Interviewer: The target is a cupin domain-containing protein from Halobacteria: MARNRSQPDESRVITRPGIKMSLLATSDDTDGAWSLIENEANPGQGPAPHWHKEMIEGFYILEGKVDFEIDDEDRRAGPDEFVLVPPRRVHTFTVVSDEPARYLILVSPGGLEEYFKEIQELRAGVDEWPPSDMAPVIEVMERYDTYLPPVE

The starting minibinder is: DDDDDDDDFKEEELKAAAEYQARQFLSWFGDDREVDEIEVELDKEDGLLTVRIRRGGRVVKVTFKVR

Structure prediction before any mutation:
Amino acid sequence: MARNRSQPDESRVITRPGIKMSLLATSDDTDGAWSLIENEANPGQGPAPHWHKEMIEGFYILEGKVDFEIDDEDRRAGPDEFVLVPPRRVHTFTVVSDEPARYLILVSPGGLEEYFKEIQELRAGVDEWPPSDMAPVIEVMERYDTYLPPVE
Amino acid sequence: DDDDDDDDFKEEELKAAAEYQARQFLSWFGDDREVDEIEVELDKEDGLLTVRIRRGGRVVKVTFKVR
Repeated sequence: MARNRSQPDESRVITRPGIKMSLLATSDDTDGAWSLIENEANPGQGPAPHWHKEMIEGFYILEGKVDFEIDDEDRRAGPDEFVLVPPRRVHTFTVVSDEPARYLILVSPGGLEEYFKEIQELRAGVDEWPPSDMAPVIEVMERYDTYLPPVE
Repeated sequence: DDDDDDDDFKEEELKAAAEYQARQFLSWFGDDREVDEIEVELDKEDGLLTVRIRRGGRVVKVTFKVR
């Protein structure tokens, strides 16, 4: 008897404050080649500026509006628009619509989801968040090809 | 010496940039609480800027490289 499944597997969902991440394809699924994540993120959400040595990111907006800053270039993206972030570009983005934004993140090589899982584990292992020293958090970032820009 | 004035100005700019980056970084990890005190230390030999942000008797430290 076939089982009818309309709900995503909970092992393929990562939740953090203001963001729900649905893992559509993981690095394990693609043998390390790429990962595909769907984010639903509240207004004002977005990462601090950062860059990658080798990872390339593609963002496809499904709903809402997201402002991207890639090096010195600013761009607002809305539904059905695509933003490519090549390696070695300092970038950040912020949800600027009044409603939550939904967007796909394609990364190559895969493994971005493992970064978020490891941060989640680190958070669960400390009494207070963020920890008194952010070095362990930065170390996790660097293991996943993610670097803070130097101060200038 | 005029070179001393340039060094002080650059150091102040670097410290301000480090504070700004630290605030963005901590905001991403869910820490938007009001700040009681911020201290920034430049280690010129190693090219590092350490930002210490205090809130309610608790200090969070983050260290950045200097370009």

All structures and outcomes here come from computation, not experiment.

What happens to binding when the binder takes Q24R, F25L and W28E?

Designer: It likely goes up, making this variant the reference. On the binder's first helix, Arg24 adds hydrogen bonds that glutamine lacks, to target Thr92 and the Pro47 backbone. Leu25 covers the same hydrophobic patch as phenylalanine. Glu28 trades tryptophan's broad packing for a salt bridge with target Arg16 and a hydrogen bond to the Ala48 backbone. These polar links plausibly help, though no substitution is isolated.

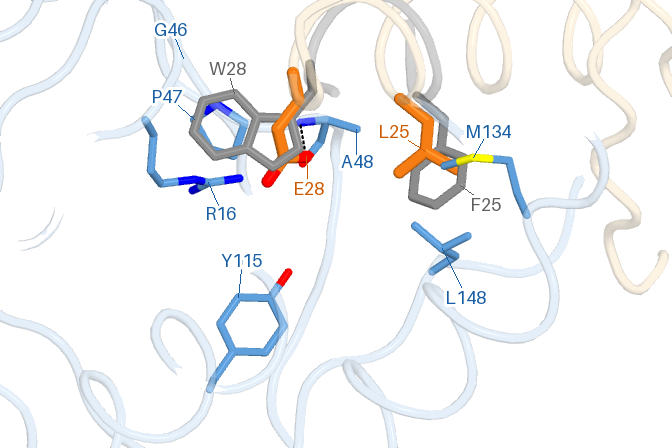
W28E and F25L near target Arg16, Pro47 and Met134, with old side chains gray, new ones orange and target residues blue. Here and below, any dashes link polar atoms that lie close in one sampled model; the text counts only contacts that most of the models share.

Interviewer: Is adding A17Q, L26V and D31P expected to keep, gain or lose binding?

Designer: Likely to gain, and this becomes the reference. Where alanine hardly reaches, helix residue Gln17 rests against target Val151 and hydrogen-bonds to the Glu152 backbone. That may outweigh the reduced contact of binder Val26 and Pro31 with target Met134 and Pro130.

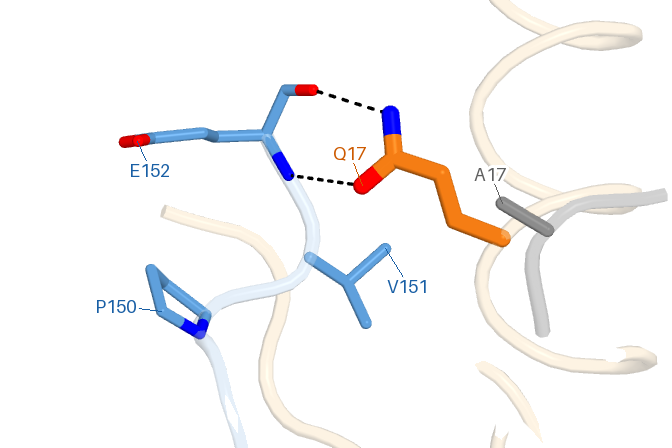
A17Q beside target Pro150, Val151 and Glu152.

Interviewer: In the model, do D7E, V60I and F64I tighten or loosen the complex?

Designer: They loosen it greatly, leaving no reliable pose, so the reference stands. On the binder's third strand, Val60 normally meets target Met134, and Phe64 meets target Leu148 and Val151. Isoleucine may fit these spots poorly. Binder Asp7 has no steady contact to lose.

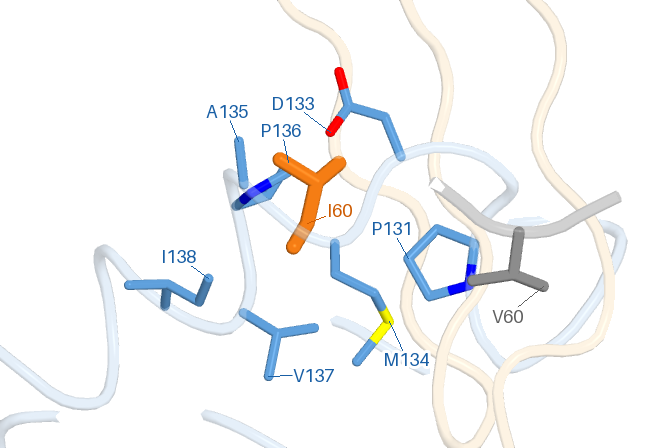
V60I overlaid on the reference pose, near target Met134 and Val137.

Interviewer: Are Q21I, K61Y and V62F expected to enhance or reduce affinity?

Designer: Expected to reduce it, so they are dropped. Binder Ile21 loses glutamine's hydrogen bond to the target's Pro149 backbone. Tyr61 keeps lysine's backbone pairing but, being uncharged, forfeits the salt bridge to target Asp133. Phe62 still touches target Met134, while binder Leu25 loses that contact.

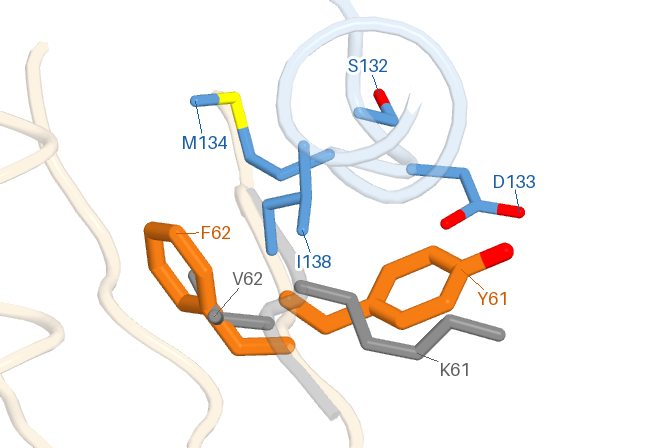
K61Y and V62F beside target Ser132, Asp133 and Met134.

Interviewer: Do E28A, V60A and K65R weaken the binder's hold?

Designer: Yes, the predicted hold falls sharply, with no dependable placement. The alanines cannot bridge to target Arg16 and offer Met134 less surface, which may explain it. Binder Lys65 only grazes the target in the reference.

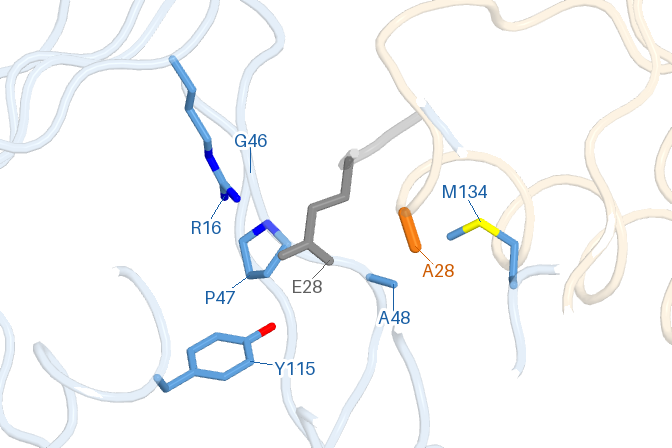
E28A overlaid on the reference pose, near target Arg16 and Ala48.

Interviewer: What happens to binding with E28K, F29E and L49H?

Designer: It likely drops steeply, and the pose is uncertain. Binder Lys28 would face the like-charged target Arg16, and Glu29 would bring charge into phenylalanine's hydrophobic pocket. The binder's second strand also gives up Leu49, which rests on target Val151.

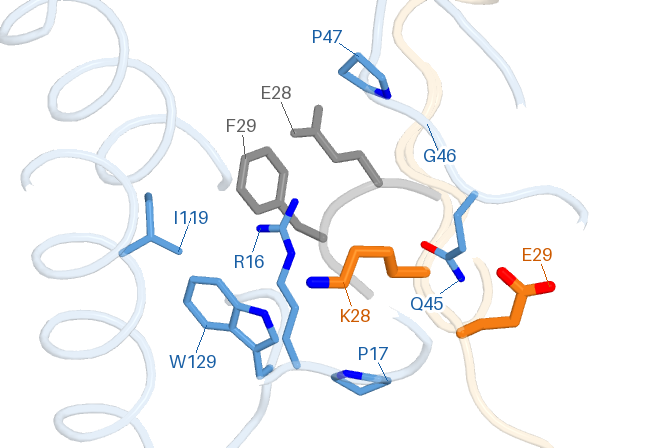
F29E and E28K overlaid on the reference pose, near target Arg16, Ile119 and Trp129.

Interviewer: Should F29I, P31I and F64L keep, gain or lose binding?

Designer: Likely to lose a great deal, with no convincing pose. Binder Phe29 normally nestles among target Ile119, Trp129, Met134, Val137 and Met141. Smaller side chains may not replace its ring or that of binder Phe64, while loop residue Pro31 offers the target little contact.

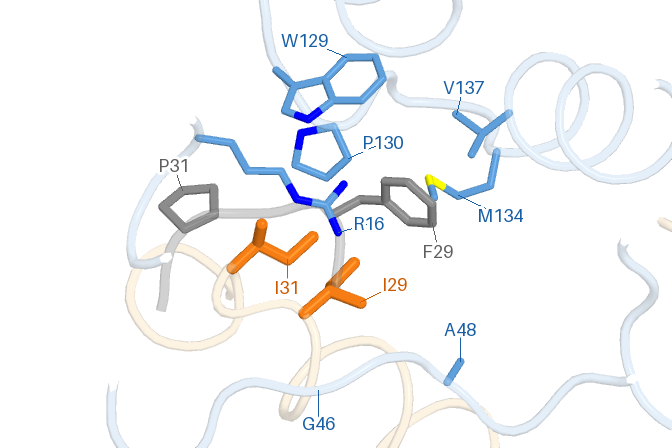
F29I and P31I overlaid on the reference pose, near target Trp129 and Pro130.

Interviewer: Do L14V, L25M and K65G tighten or loosen the modelled complex?

Designer: They loosen it severely, and no trustworthy arrangement emerges. Valine may fall short of target Val151, which binder Leu14 reaches. Methionine may suit the patch under binder Leu25 less well, and glycine could destabilize the third strand.

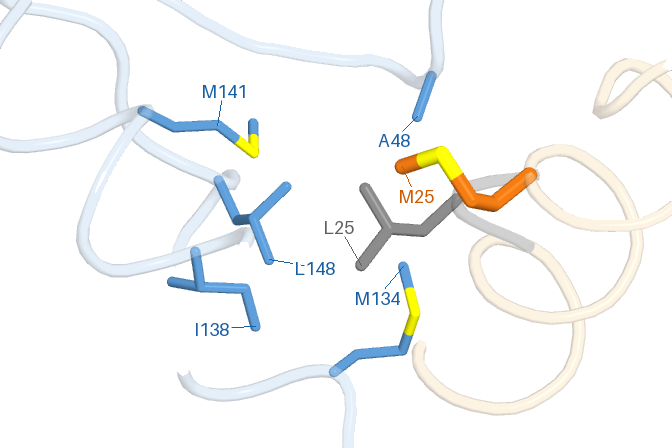
L25M overlaid on the reference pose, near target Ile138, Met141 and Leu148.

Interviewer: Would A18E, Y20K and R58E enhance or reduce affinity?

Designer: A large reduction is expected, without a settled pose. Binder Arg58 normally forms a salt bridge with target Glu128, so glutamate there probably repels. The binder also surrenders Tyr20's ring against target Pro49 and gains a charge near target Val151.

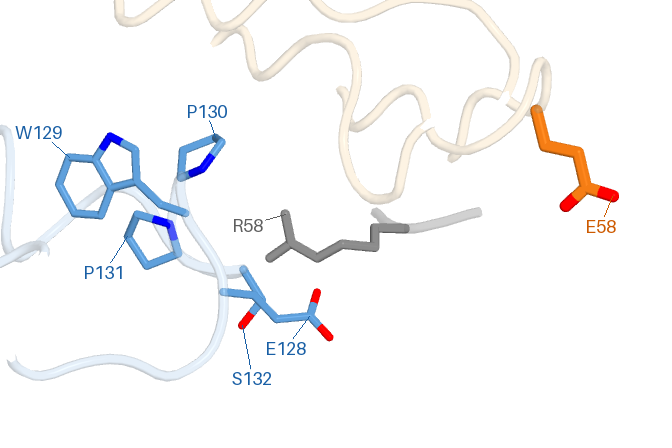
R58E overlaid on the reference pose, near target Glu128 and Pro130.

Interviewer: Does the step with R24Y, F29L and R58N reduce the hold?

Designer: Yes, the predicted hold is reduced. Binder Tyr24 keeps arginine's packing without its hydrogen bonds, Leu29 no longer reaches target Ile119, Val137 or Met141, and binder Asn58 loses the salt bridge to target Glu128. Any of these could contribute.

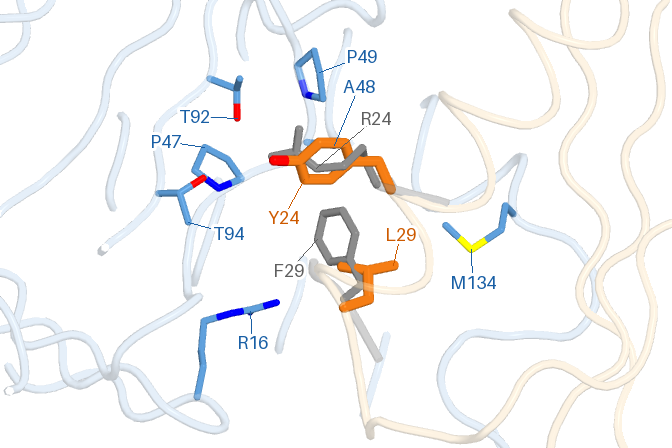
F29L and R24Y near target Pro49, Thr92 and Met134.

Interviewer: How does binding respond to Y20R, Q21N and E28F?

Designer: It likely stays about level, so the reference is retained. Binder Arg20 leaves target Pro49, while Asn21 touches that proline instead of bonding to target Pro149. Binder Phe28 replaces the salt bridge with packing against target Arg16, Gly46 and Phe116, which may compensate, as may new hydrogen bonds from binder Arg24.

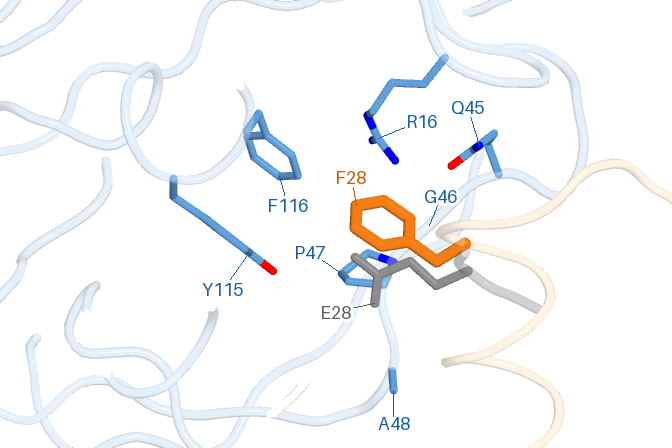
E28F beside target Arg16, Pro47 and Phe116.

Interviewer: Is the V26Y, G30I and V62G variant expected to keep, gain or lose binding?

Designer: Likely to lose heavily. Binder Ile30 gains loop contact with target Pro130, but Tyr26 finds no steady partner and Gly62 nearly abandons target Met134. Removing valine probably costs both packing and strand stability.

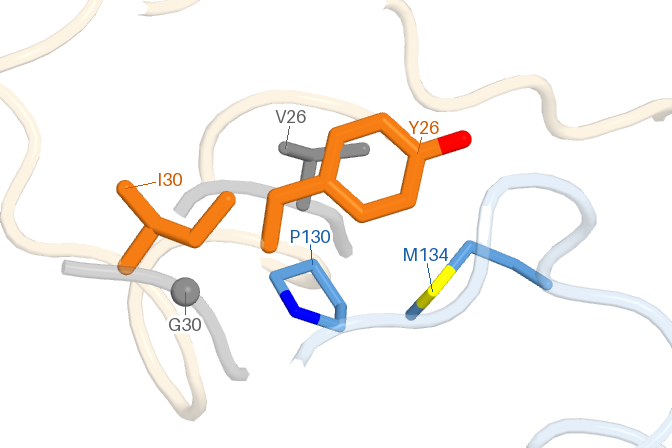
G30I and V26Y near target Pro130 and Met134.

Interviewer: In the model, is the complex tighter or looser with E28M, G30V and F64D?

Designer: Far looser, with no credible placement. Aspartate would put charge where binder Phe64 covers target Leu148 and Val151, a plausible penalty. Methionine cannot form the salt bridge to target Arg16, and valine may strain the binder's loop.

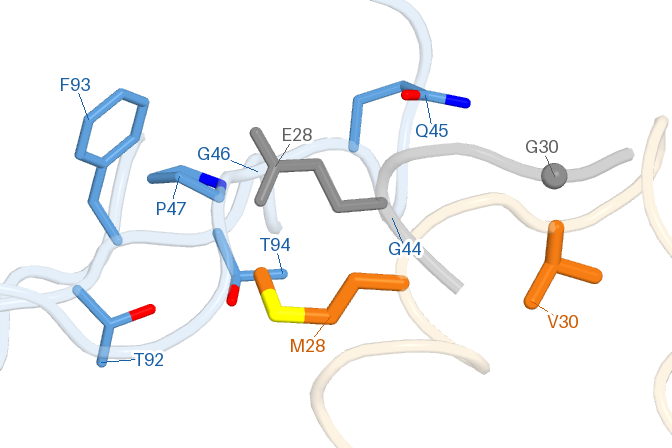
E28M and G30V overlaid on the reference pose, near target Gly46 and Pro47.

Interviewer: Are R33V, V35I and K61R affinity-enhancing or affinity-reducing?

Designer: Expected to be neither, and they are not carried forward. The binder's loop positions 33 and 35 make no lasting contact before or after. Arg61 preserves lysine's backbone pairing and its salt bridge to target Asp133.

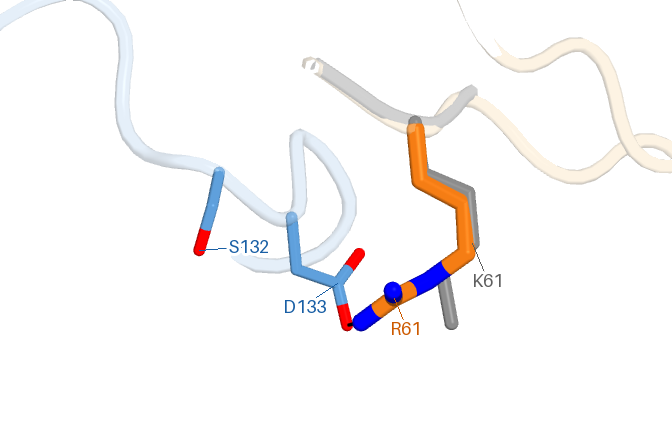
K61R beside target Ser132 and Asp133.

Interviewer: Do E28Q, V60H and V62Y lessen the hold?

Designer: Yes, the computed hold is much weaker. Binder Gln28 keeps the hydrogen bond to target Ala48 but loses the salt bridge. His60 shifts from target Met134 to Pro130, while binder Tyr62 stays on that methionine. Bulkier strand residues may displace the binder, since its Gln21, Leu25 and Arg58 also lose contacts.

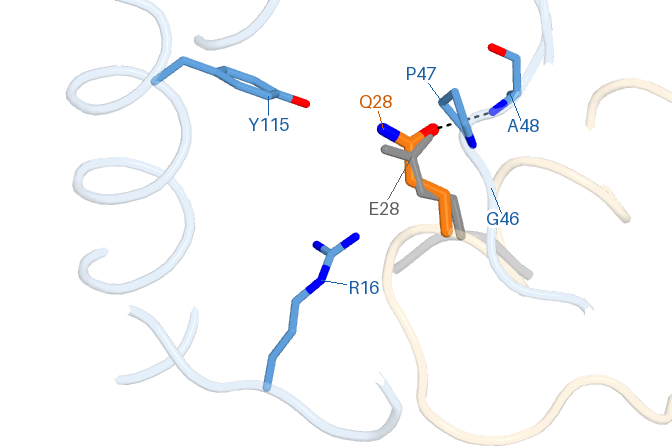
E28Q beside target Arg16, Pro47 and Ala48.

Interviewer: What happens to binding with E28Y, R55E and V66A?

Designer: It likely stays put, as does the reference. Binder Tyr28 exchanges the salt bridge for hydrogen bonds to target Arg16 and packing that extends to Phe116, perhaps offsetting hydrogen bonds lost by binder Gln17 and Gln21. Positions 55 and 66 remain peripheral.

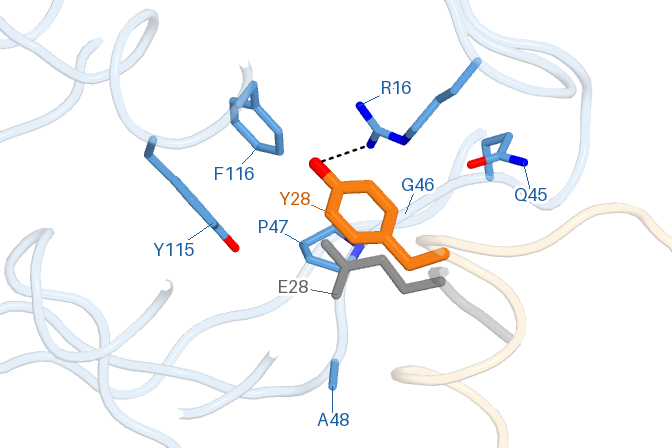
E28Y beside target Arg16, Gly46 and Phe116.

Interviewer: Would Q17H, L25Q and E28A keep, gain or lose binding?

Designer: Likely to lose substantially, leaving the pose unresolved. Binder Gln25 would bury a polar group in leucine's hydrophobic patch, Ala28 cannot pair with target Arg16, and binder His17 may miss glutamine's bond to target Glu152.

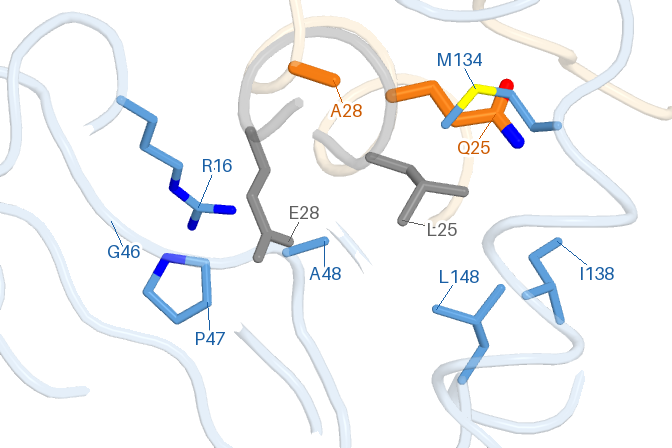
L25Q and E28A overlaid on the reference pose, near target Arg16, Met134 and Ile138.

Interviewer: Which design comes out best overall?

Designer: The predictions favor the design from the second step, carrying A17Q, Q24R, F25L, L26V, W28E and D31P: DDDDDDDDFKEEELKAQAEYQARRLVSEFGPDREVDEIEVELDKEDGLLTVRIRRGGRVVKVTFKVR

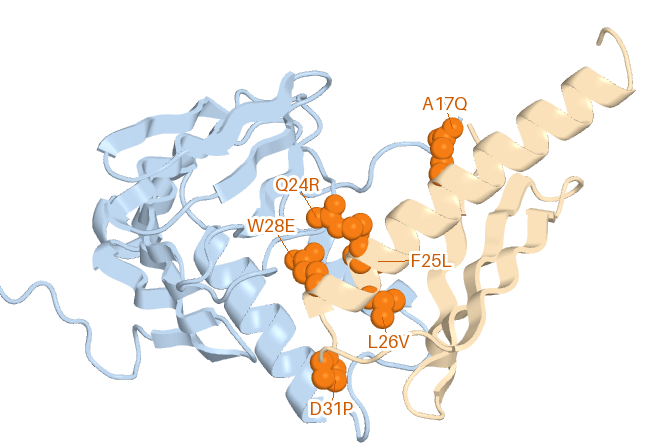
The final complex, with the target pale blue, the binder pale orange and side chains changed from the start as orange spheres.

Interviewer: What does this target want from a binder?

Designer: The predictions favor a hydrophobic center, with binder Leu25, Phe29, Val60 and Val62 around target Met134, and binder Leu14, Leu49 and Phe64 against target Val151. Around it they favor hydrogen bonds from binder Gln17, Gln21 and Arg24, plus complementary charges: binder Glu28, Arg58, Lys61 and Arg67 opposite target Arg16, Glu128, Asp133 and Glu152, respectively. Phenylalanine or tyrosine appears tolerated at binder position 28, as does arginine at 61.

Because the substitutions come in groups, individual roles remain inferences. Still, the predictions argue against putting polar groups in the hydrophobic patches, reversing paired charges, or reshaping the side chains that fill the center.